# A nanobody against the ribosomal silencing factor RsfS

How does a binder cover a surface where oily side chains lie beside charged ones? Burying nonpolar groups pays when the shapes match, while taking water away from a charge is costly unless a partner replaces it. This site on the bacterial ribosomal silencing factor RsfS poses both problems, with tryptophans, tyrosines and aliphatic residues set among acidic and basic groups.

The target sequence is: MAVTPFELARIAAVAADDKKAKDILVLDLSDQTDVCDYFVICTGDNARMADSIVDEIREKIRKNTGLSPLSTEGREGLKWILVDYGSVVVHVFQPEVRDYYRLERLWEDAPRVDVGLEA

The starting nanobody (VHH) is: QVQLQESGGGLVQPGGSLRLSCAASGFILGNALMSWVRQAPGEGREWVSFIIIGPGRTYYADSVKGRFTIARDNVKNTLYLLMDSLKSDDTAVYYCAKSKSAWSPPFVEYWGQGTQVTVSS

All structures and binding effects here are computed by a model rather than measured. Numbering runs sequentially along each chain and follows no antibody scheme. Every substitution is in the binder, and each mutant is made from and compared with the current lead, the best design so far.

## The CDR3 loop

Does P106G undermine what the starting design already does well against the target? Yes, it weakens predicted binding. Binder P106 rests against target W80 and Y101, and with glycine there the model finds no reliable pose. Glycine removes the ring and frees the backbone, so both packing and loop stiffness may suffer.

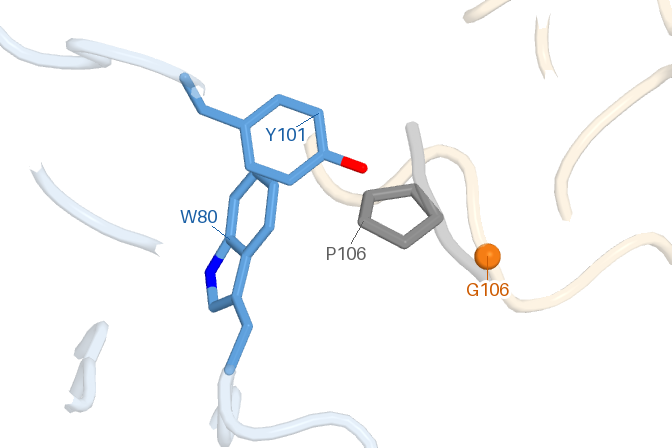
P106G is shown near target W80 and Y101, with the old side chain in gray, the new one in orange and target residues in blue. These views use one predicted model apiece and draw its polar contacts as dashes; the text goes by what most predictions agree on, which may be fewer bonds.

If the current lead acquired W103L, which way would binding move? Downward, the model predicts. Binder W103 sits in a hydrophobic pocket formed by target V35, C36, F39, V89 and W107. The mutant cannot be placed with confidence, but leucine, though nonpolar, is probably too small to span that space.

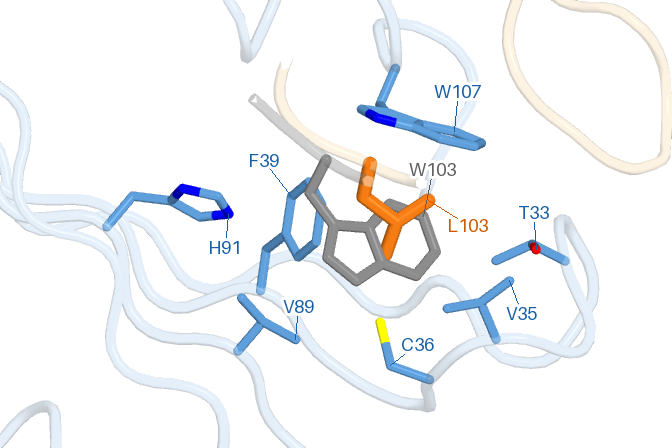
W103L is shown among target residues including V35, C36, F39, V89 and W107.

True or false: the K100Y mutant is predicted to bind less tightly than the current lead. True, it is. Binder K100 lies against target E73 and forms a salt bridge with it. Tyrosine has no positive charge to offer that carboxylate, a plausible cause of the loss, although the mutant's geometry is uncertain.

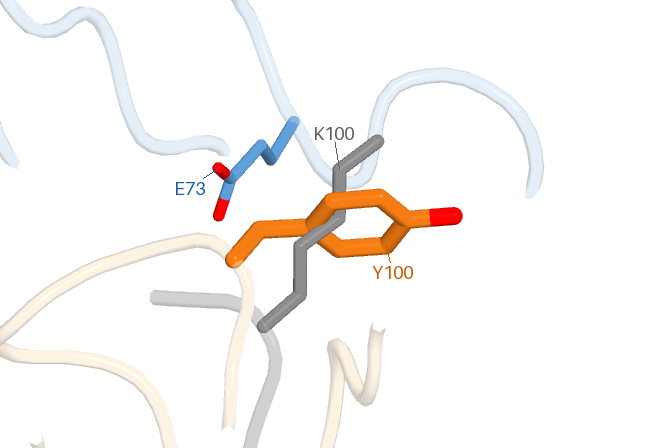
K100Y is shown beside target E73.

Does W103F erode the current lead's hold on the target? Yes, computed binding falls. Phenylalanine keeps an aromatic ring for the pocket around target F39, but it is smaller than tryptophan, and no dependable pose emerges. Aromatic character alone seems insufficient.

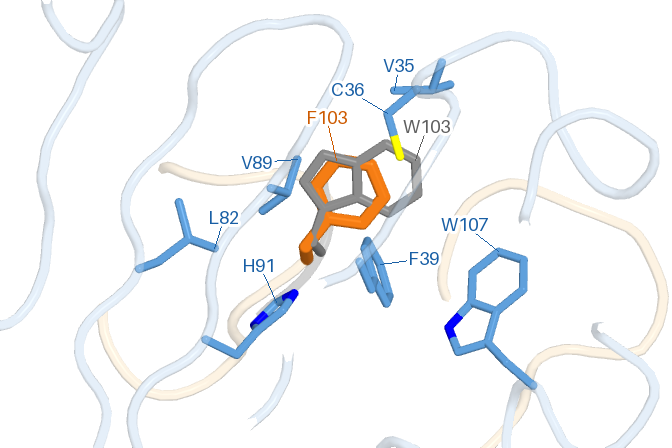
W103F is shown with target V35, C36, F39, L82, V89, H91 and W107.

Suppose the current lead takes on S101N: where does binding go? Upward, by prediction, and S101N is carried forward. The serine only grazes target L82, and the asparagine grazes both L82 and E73. Nearby, binder W103 gains packing against target L82, while binder K100 loses its packing against target E73 but keeps the salt bridge. Since the asparagine touches so little, the benefit may come from a resettling of the loop.

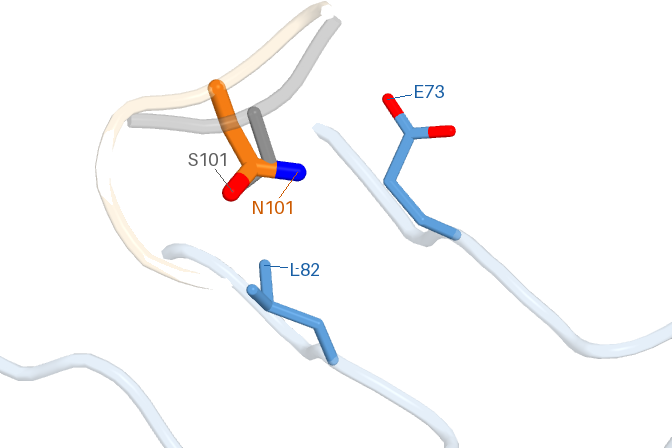
S101N is shown near target E73 and L82.

## CDR2 and the middle of CDR3

True or false: the R57T mutant binds less tightly than the current lead in the model. True, and by a wide margin. Binder R57, in CDR2, hydrogen-bonds to target Q32 and the backbone of L106, lies against target W107 and forms a salt bridge with target D109. The mutant has no trustworthy pose, but short, neutral threonine could hardly do all these jobs.

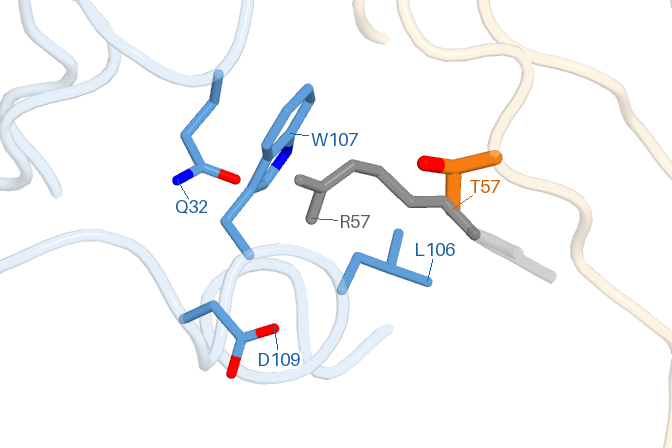
R57T is shown with target Q32, L106, W107 and D109.

Does P105F undercut what the current lead does well? Yes, predicted binding drops steeply. Binder P105 nestles against target W80 and Y101. A phenyl ring might seem a natural partner for them, yet the model settles on no clear arrangement. The loop may need proline's compact shape or its backbone constraint.

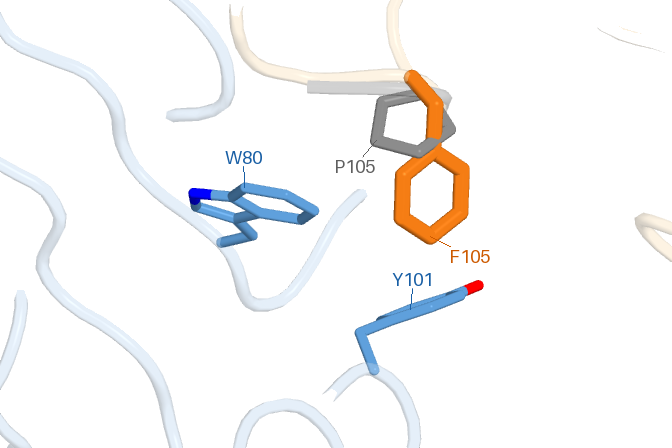
P105F is shown beside target W80 and Y101.

Were the current lead, now carrying N101, to acquire W103F, which way would binding move? Downward again, according to the model, and this time there is a pose to inspect. Phenylalanine keeps the contacts with target V35, C36 and F39 but loses those with L82, V89 and W107. This suggests that the larger indole is needed to reach across the pocket.

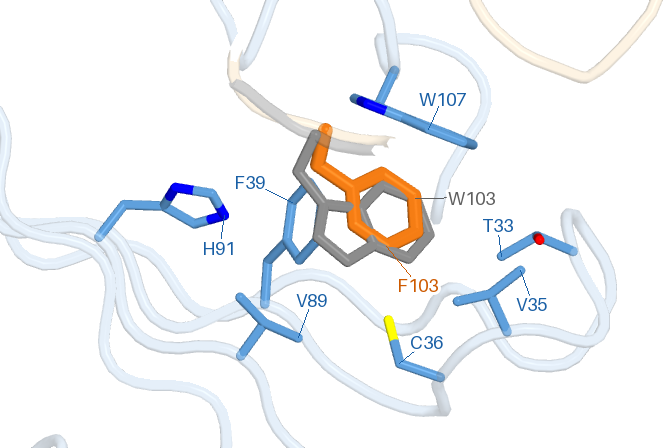
W103F is shown with target T33, V35, C36, F39, V89, H91 and W107.

True or false: W103V leaves the nanobody binding less tightly than the current lead. True, far less tightly in the prediction. No credible pose replaces tryptophan's broad contact with the pocket. Valine is hydrophobic, but so short that it would probably leave much of the space empty.

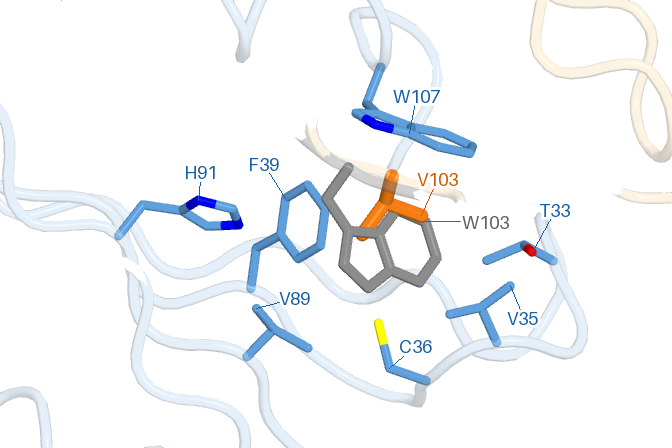
W103V is shown among target residues including V35, F39, V89 and W107.

Does P105S compromise the current lead's grip? Yes, modelled binding is much weaker. Serine lacks the ring that meets target W80 and Y101, and the mutant's placement is unresolved. With a small polar residue faring badly as well as a large aromatic one, crowding alone is an unlikely explanation, and proline's particular shape probably matters.

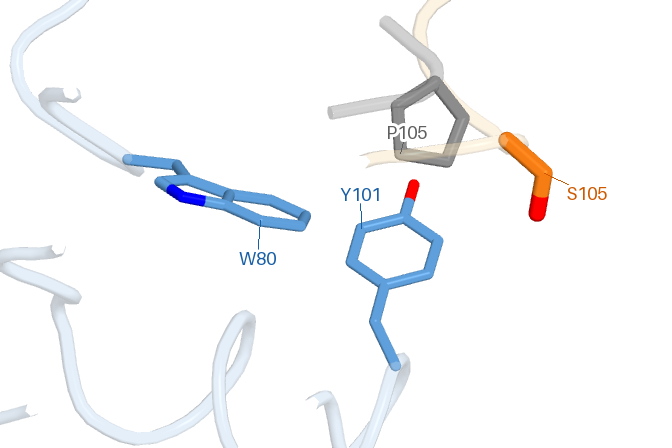
P105S is shown next to target W80 and Y101.

Imagine W103K in the current lead: which direction does binding take? Sharply downward, the calculation indicates, with no convincing bound arrangement. Lysine would trade a broad ring for a thin chain and bring a charge among target V35, F39, L82 and V89, which can do little to replace the water around it.

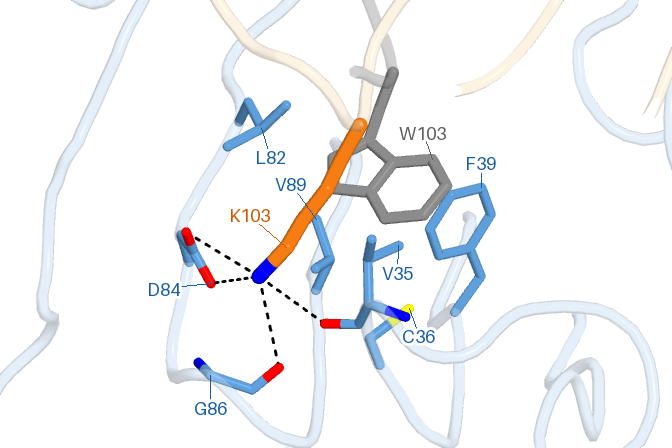
W103K is shown with target V35, C36, F39, L82, D84, G86 and V89.

## The surface around target W80

True or false: the S104A mutant is expected to bind less tightly than the current lead. False; it is predicted to bind more tightly, and S104A joins S101N in the lead. Serine and alanine both lie against target W80, so the contacts do not explain the gain. Perhaps dropping the hydroxyl avoids the cost of burying a polar group against the ring.

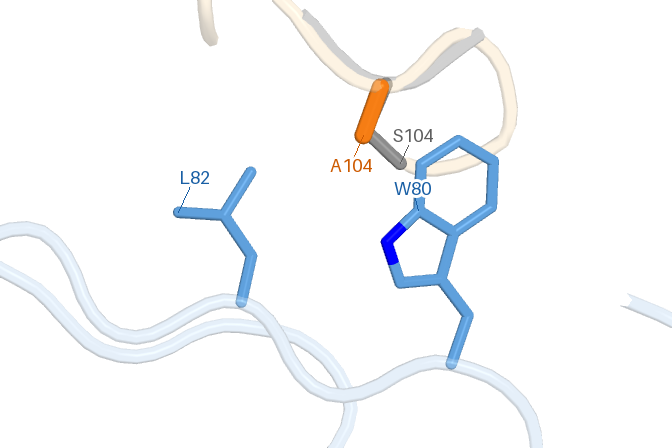
S104A is shown near target W80 and L82.

Does A104I undermine the current lead's fit? Yes, computed binding suffers badly. Binder A104 meets target W80 with just a methyl group, and the isoleucine mutant cannot be positioned reliably. A likely reading is that the gap is too narrow for a branched side chain, however hydrophobic.

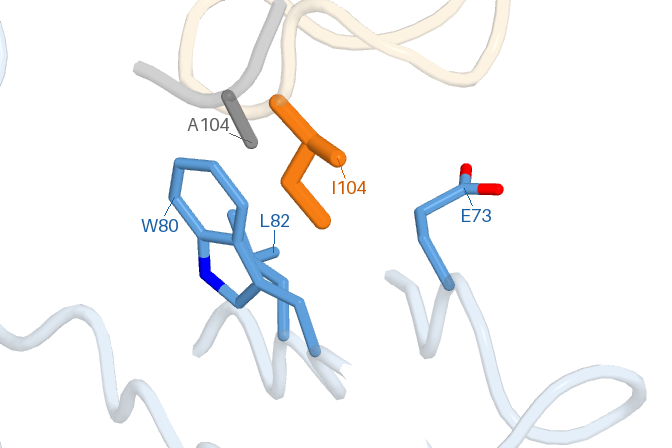
A104I is shown with target E73, W80 and L82.

If F107Q entered the current lead, where would binding head? A long way down, by prediction. Binder F107 covers target E73, G74 and W80, whereas the glutamine mutant yields no firm pose. A flexible, polar amide is presumably a poor replacement for a flat ring on this surface.

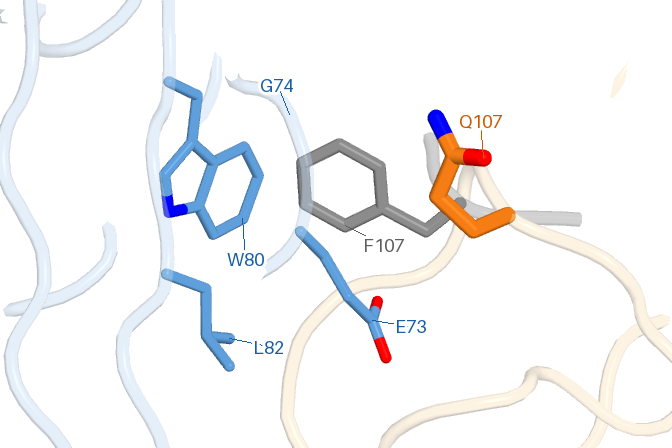
F107Q is shown with target E73, G74, W80 and L82.

## The patches at target W107 and W80

True or false: the R57W mutant has weaker predicted binding than the current lead. True, far weaker. Tryptophan touches target Q32 and W107, but arginine's hydrogen bonds and its salt bridge to target D109 are gone. Binder Y59 also loses its hold on target Y100, and binder W103 its contact with target L82. Binder N101 gains packing against target L82 and a hydrogen bond to target D84, apparently too little to compensate. Together with R57T, this suggests that bulk cannot replace arginine's polar chemistry.

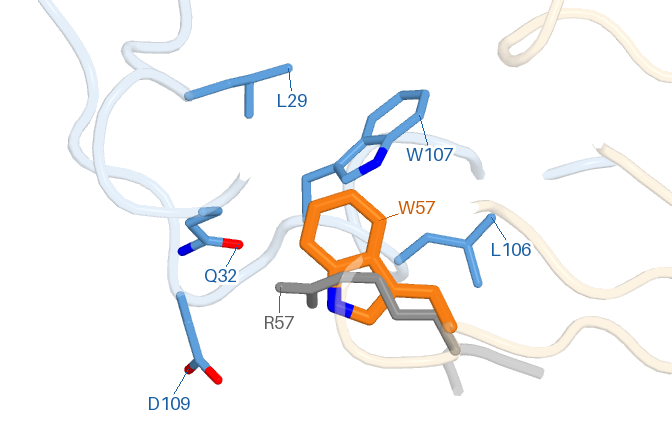
R57W is shown with target L29, Q32, L106, W107 and D109.

Does P105I work against the current lead's strengths? Yes, the predicted loss is large. Isoleucine could in principle offer target W80 and Y101 a nonpolar surface, as proline does, but the model gives no secure pose. Aromatic, polar and aliphatic replacements all fall far short, which points to proline's role in shaping the loop.

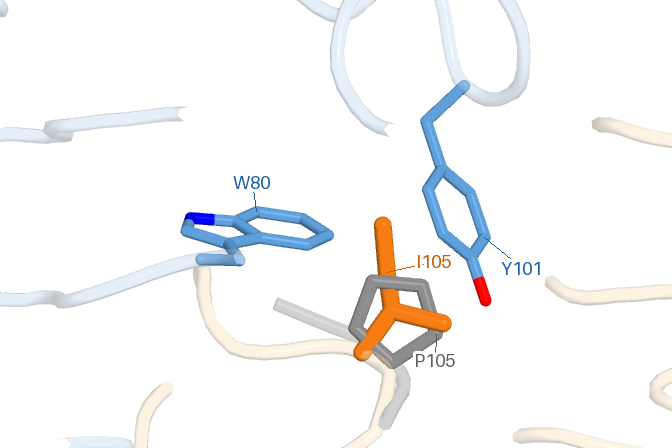
P105I is shown alongside target W80 and Y101.

With F107M added to the current lead, which way would binding shift? Downward, in the model. Methionine keeps contact with target E73 and W80 and trades G74 for L82. Binder K100 loses its salt bridge to target E73, while binder N101 gains a hydrogen bond to that residue. Binder I53 and W103 also pick up packing against target V35 and H91, respectively. Methionine's nonpolar character may explain why it costs less than glutamine, but the new contacts seem not to repay the lost ring and charge pair.

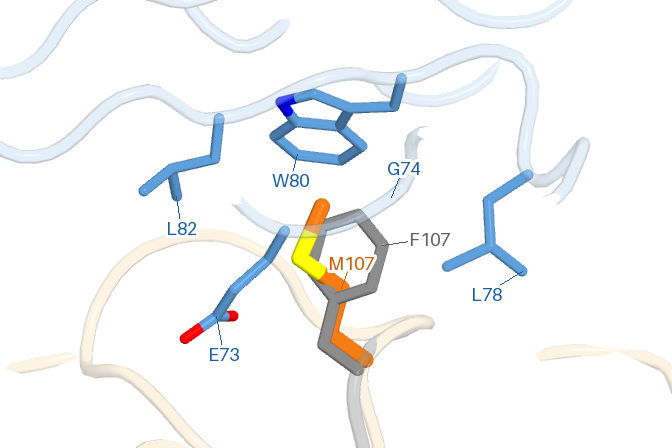
F107M is shown with target E73, G74, L78, W80 and L82.

True or false: the I52T mutant is computed to bind less tightly than the current lead. False; its predicted binding is tighter, and I52T is kept. Binder I52, in CDR2, presses against target L106 and W107, which threonine only brushes. Binder R57 meanwhile gains packing against target L106. The smaller residue may give the arginine room to settle, so that giving up a direct contact helps a neighbour.

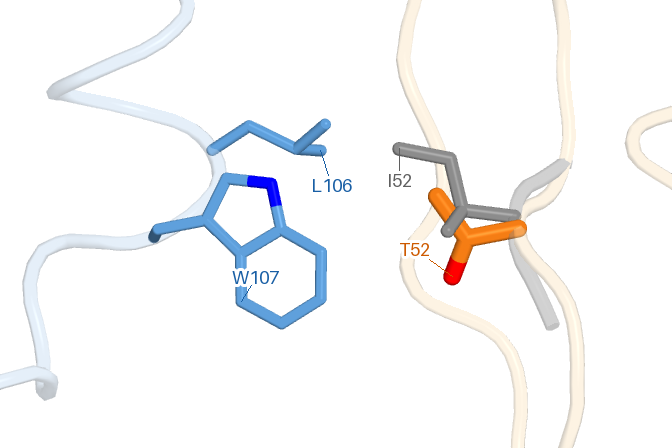
I52T is shown near target L106 and W107.

## The whole interface

The best design overall carries I52T/S101N/S104A and is predicted to bind far better than the starting nanobody.

Its sequence is: QVQLQESGGGLVQPGGSLRLSCAASGFILGNALMSWVRQAPGEGREWVSFITIGPGRTYYADSVKGRFTIARDNVKNTLYLLMDSLKSDDTAVYYCAKSKNAWAPPFVEYWGQGTQVTVSS

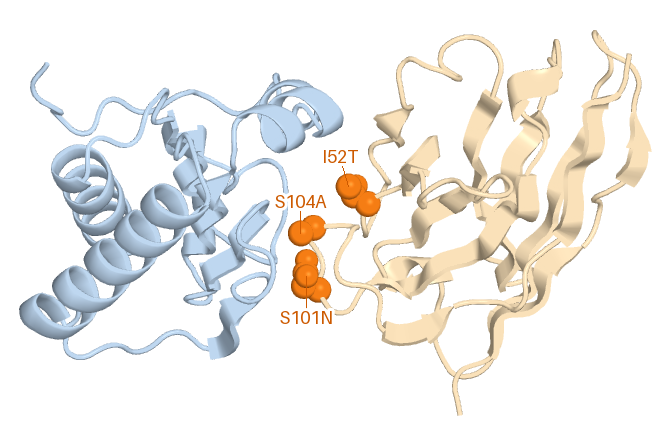
The final complex is shown with the target in pale blue, the binder in pale orange and the I52T/S101N/S104A side chains as orange spheres.

What does RsfS want from a binder? The predictions favor tryptophan at binder position 103, filling the pocket of target V35, C36, F39, L82, V89 and W107, and arginine at binder position 57, engaging target Q32, L106, W107 and D109. Around target W80 they favor a compact stretch of CDR3, with alanine at 104 and prolines at 105 and 106, followed by phenylalanine at 107. They also prefer lysine to tyrosine at binder position 100, opposite target E73, and accept light contact from binder N101 and T52, which may help neighbouring residues pack.

Binder W47, F50 and Y59 cover target Y101, and binder D62 pairs with target R102, although no mutant tests these positions.

The predictions argue against shrinking or charging binder W103, replacing either proline, adding bulk at binder position 104, removing the ring of binder F107, or giving up the positive charges that face target D109 and E73.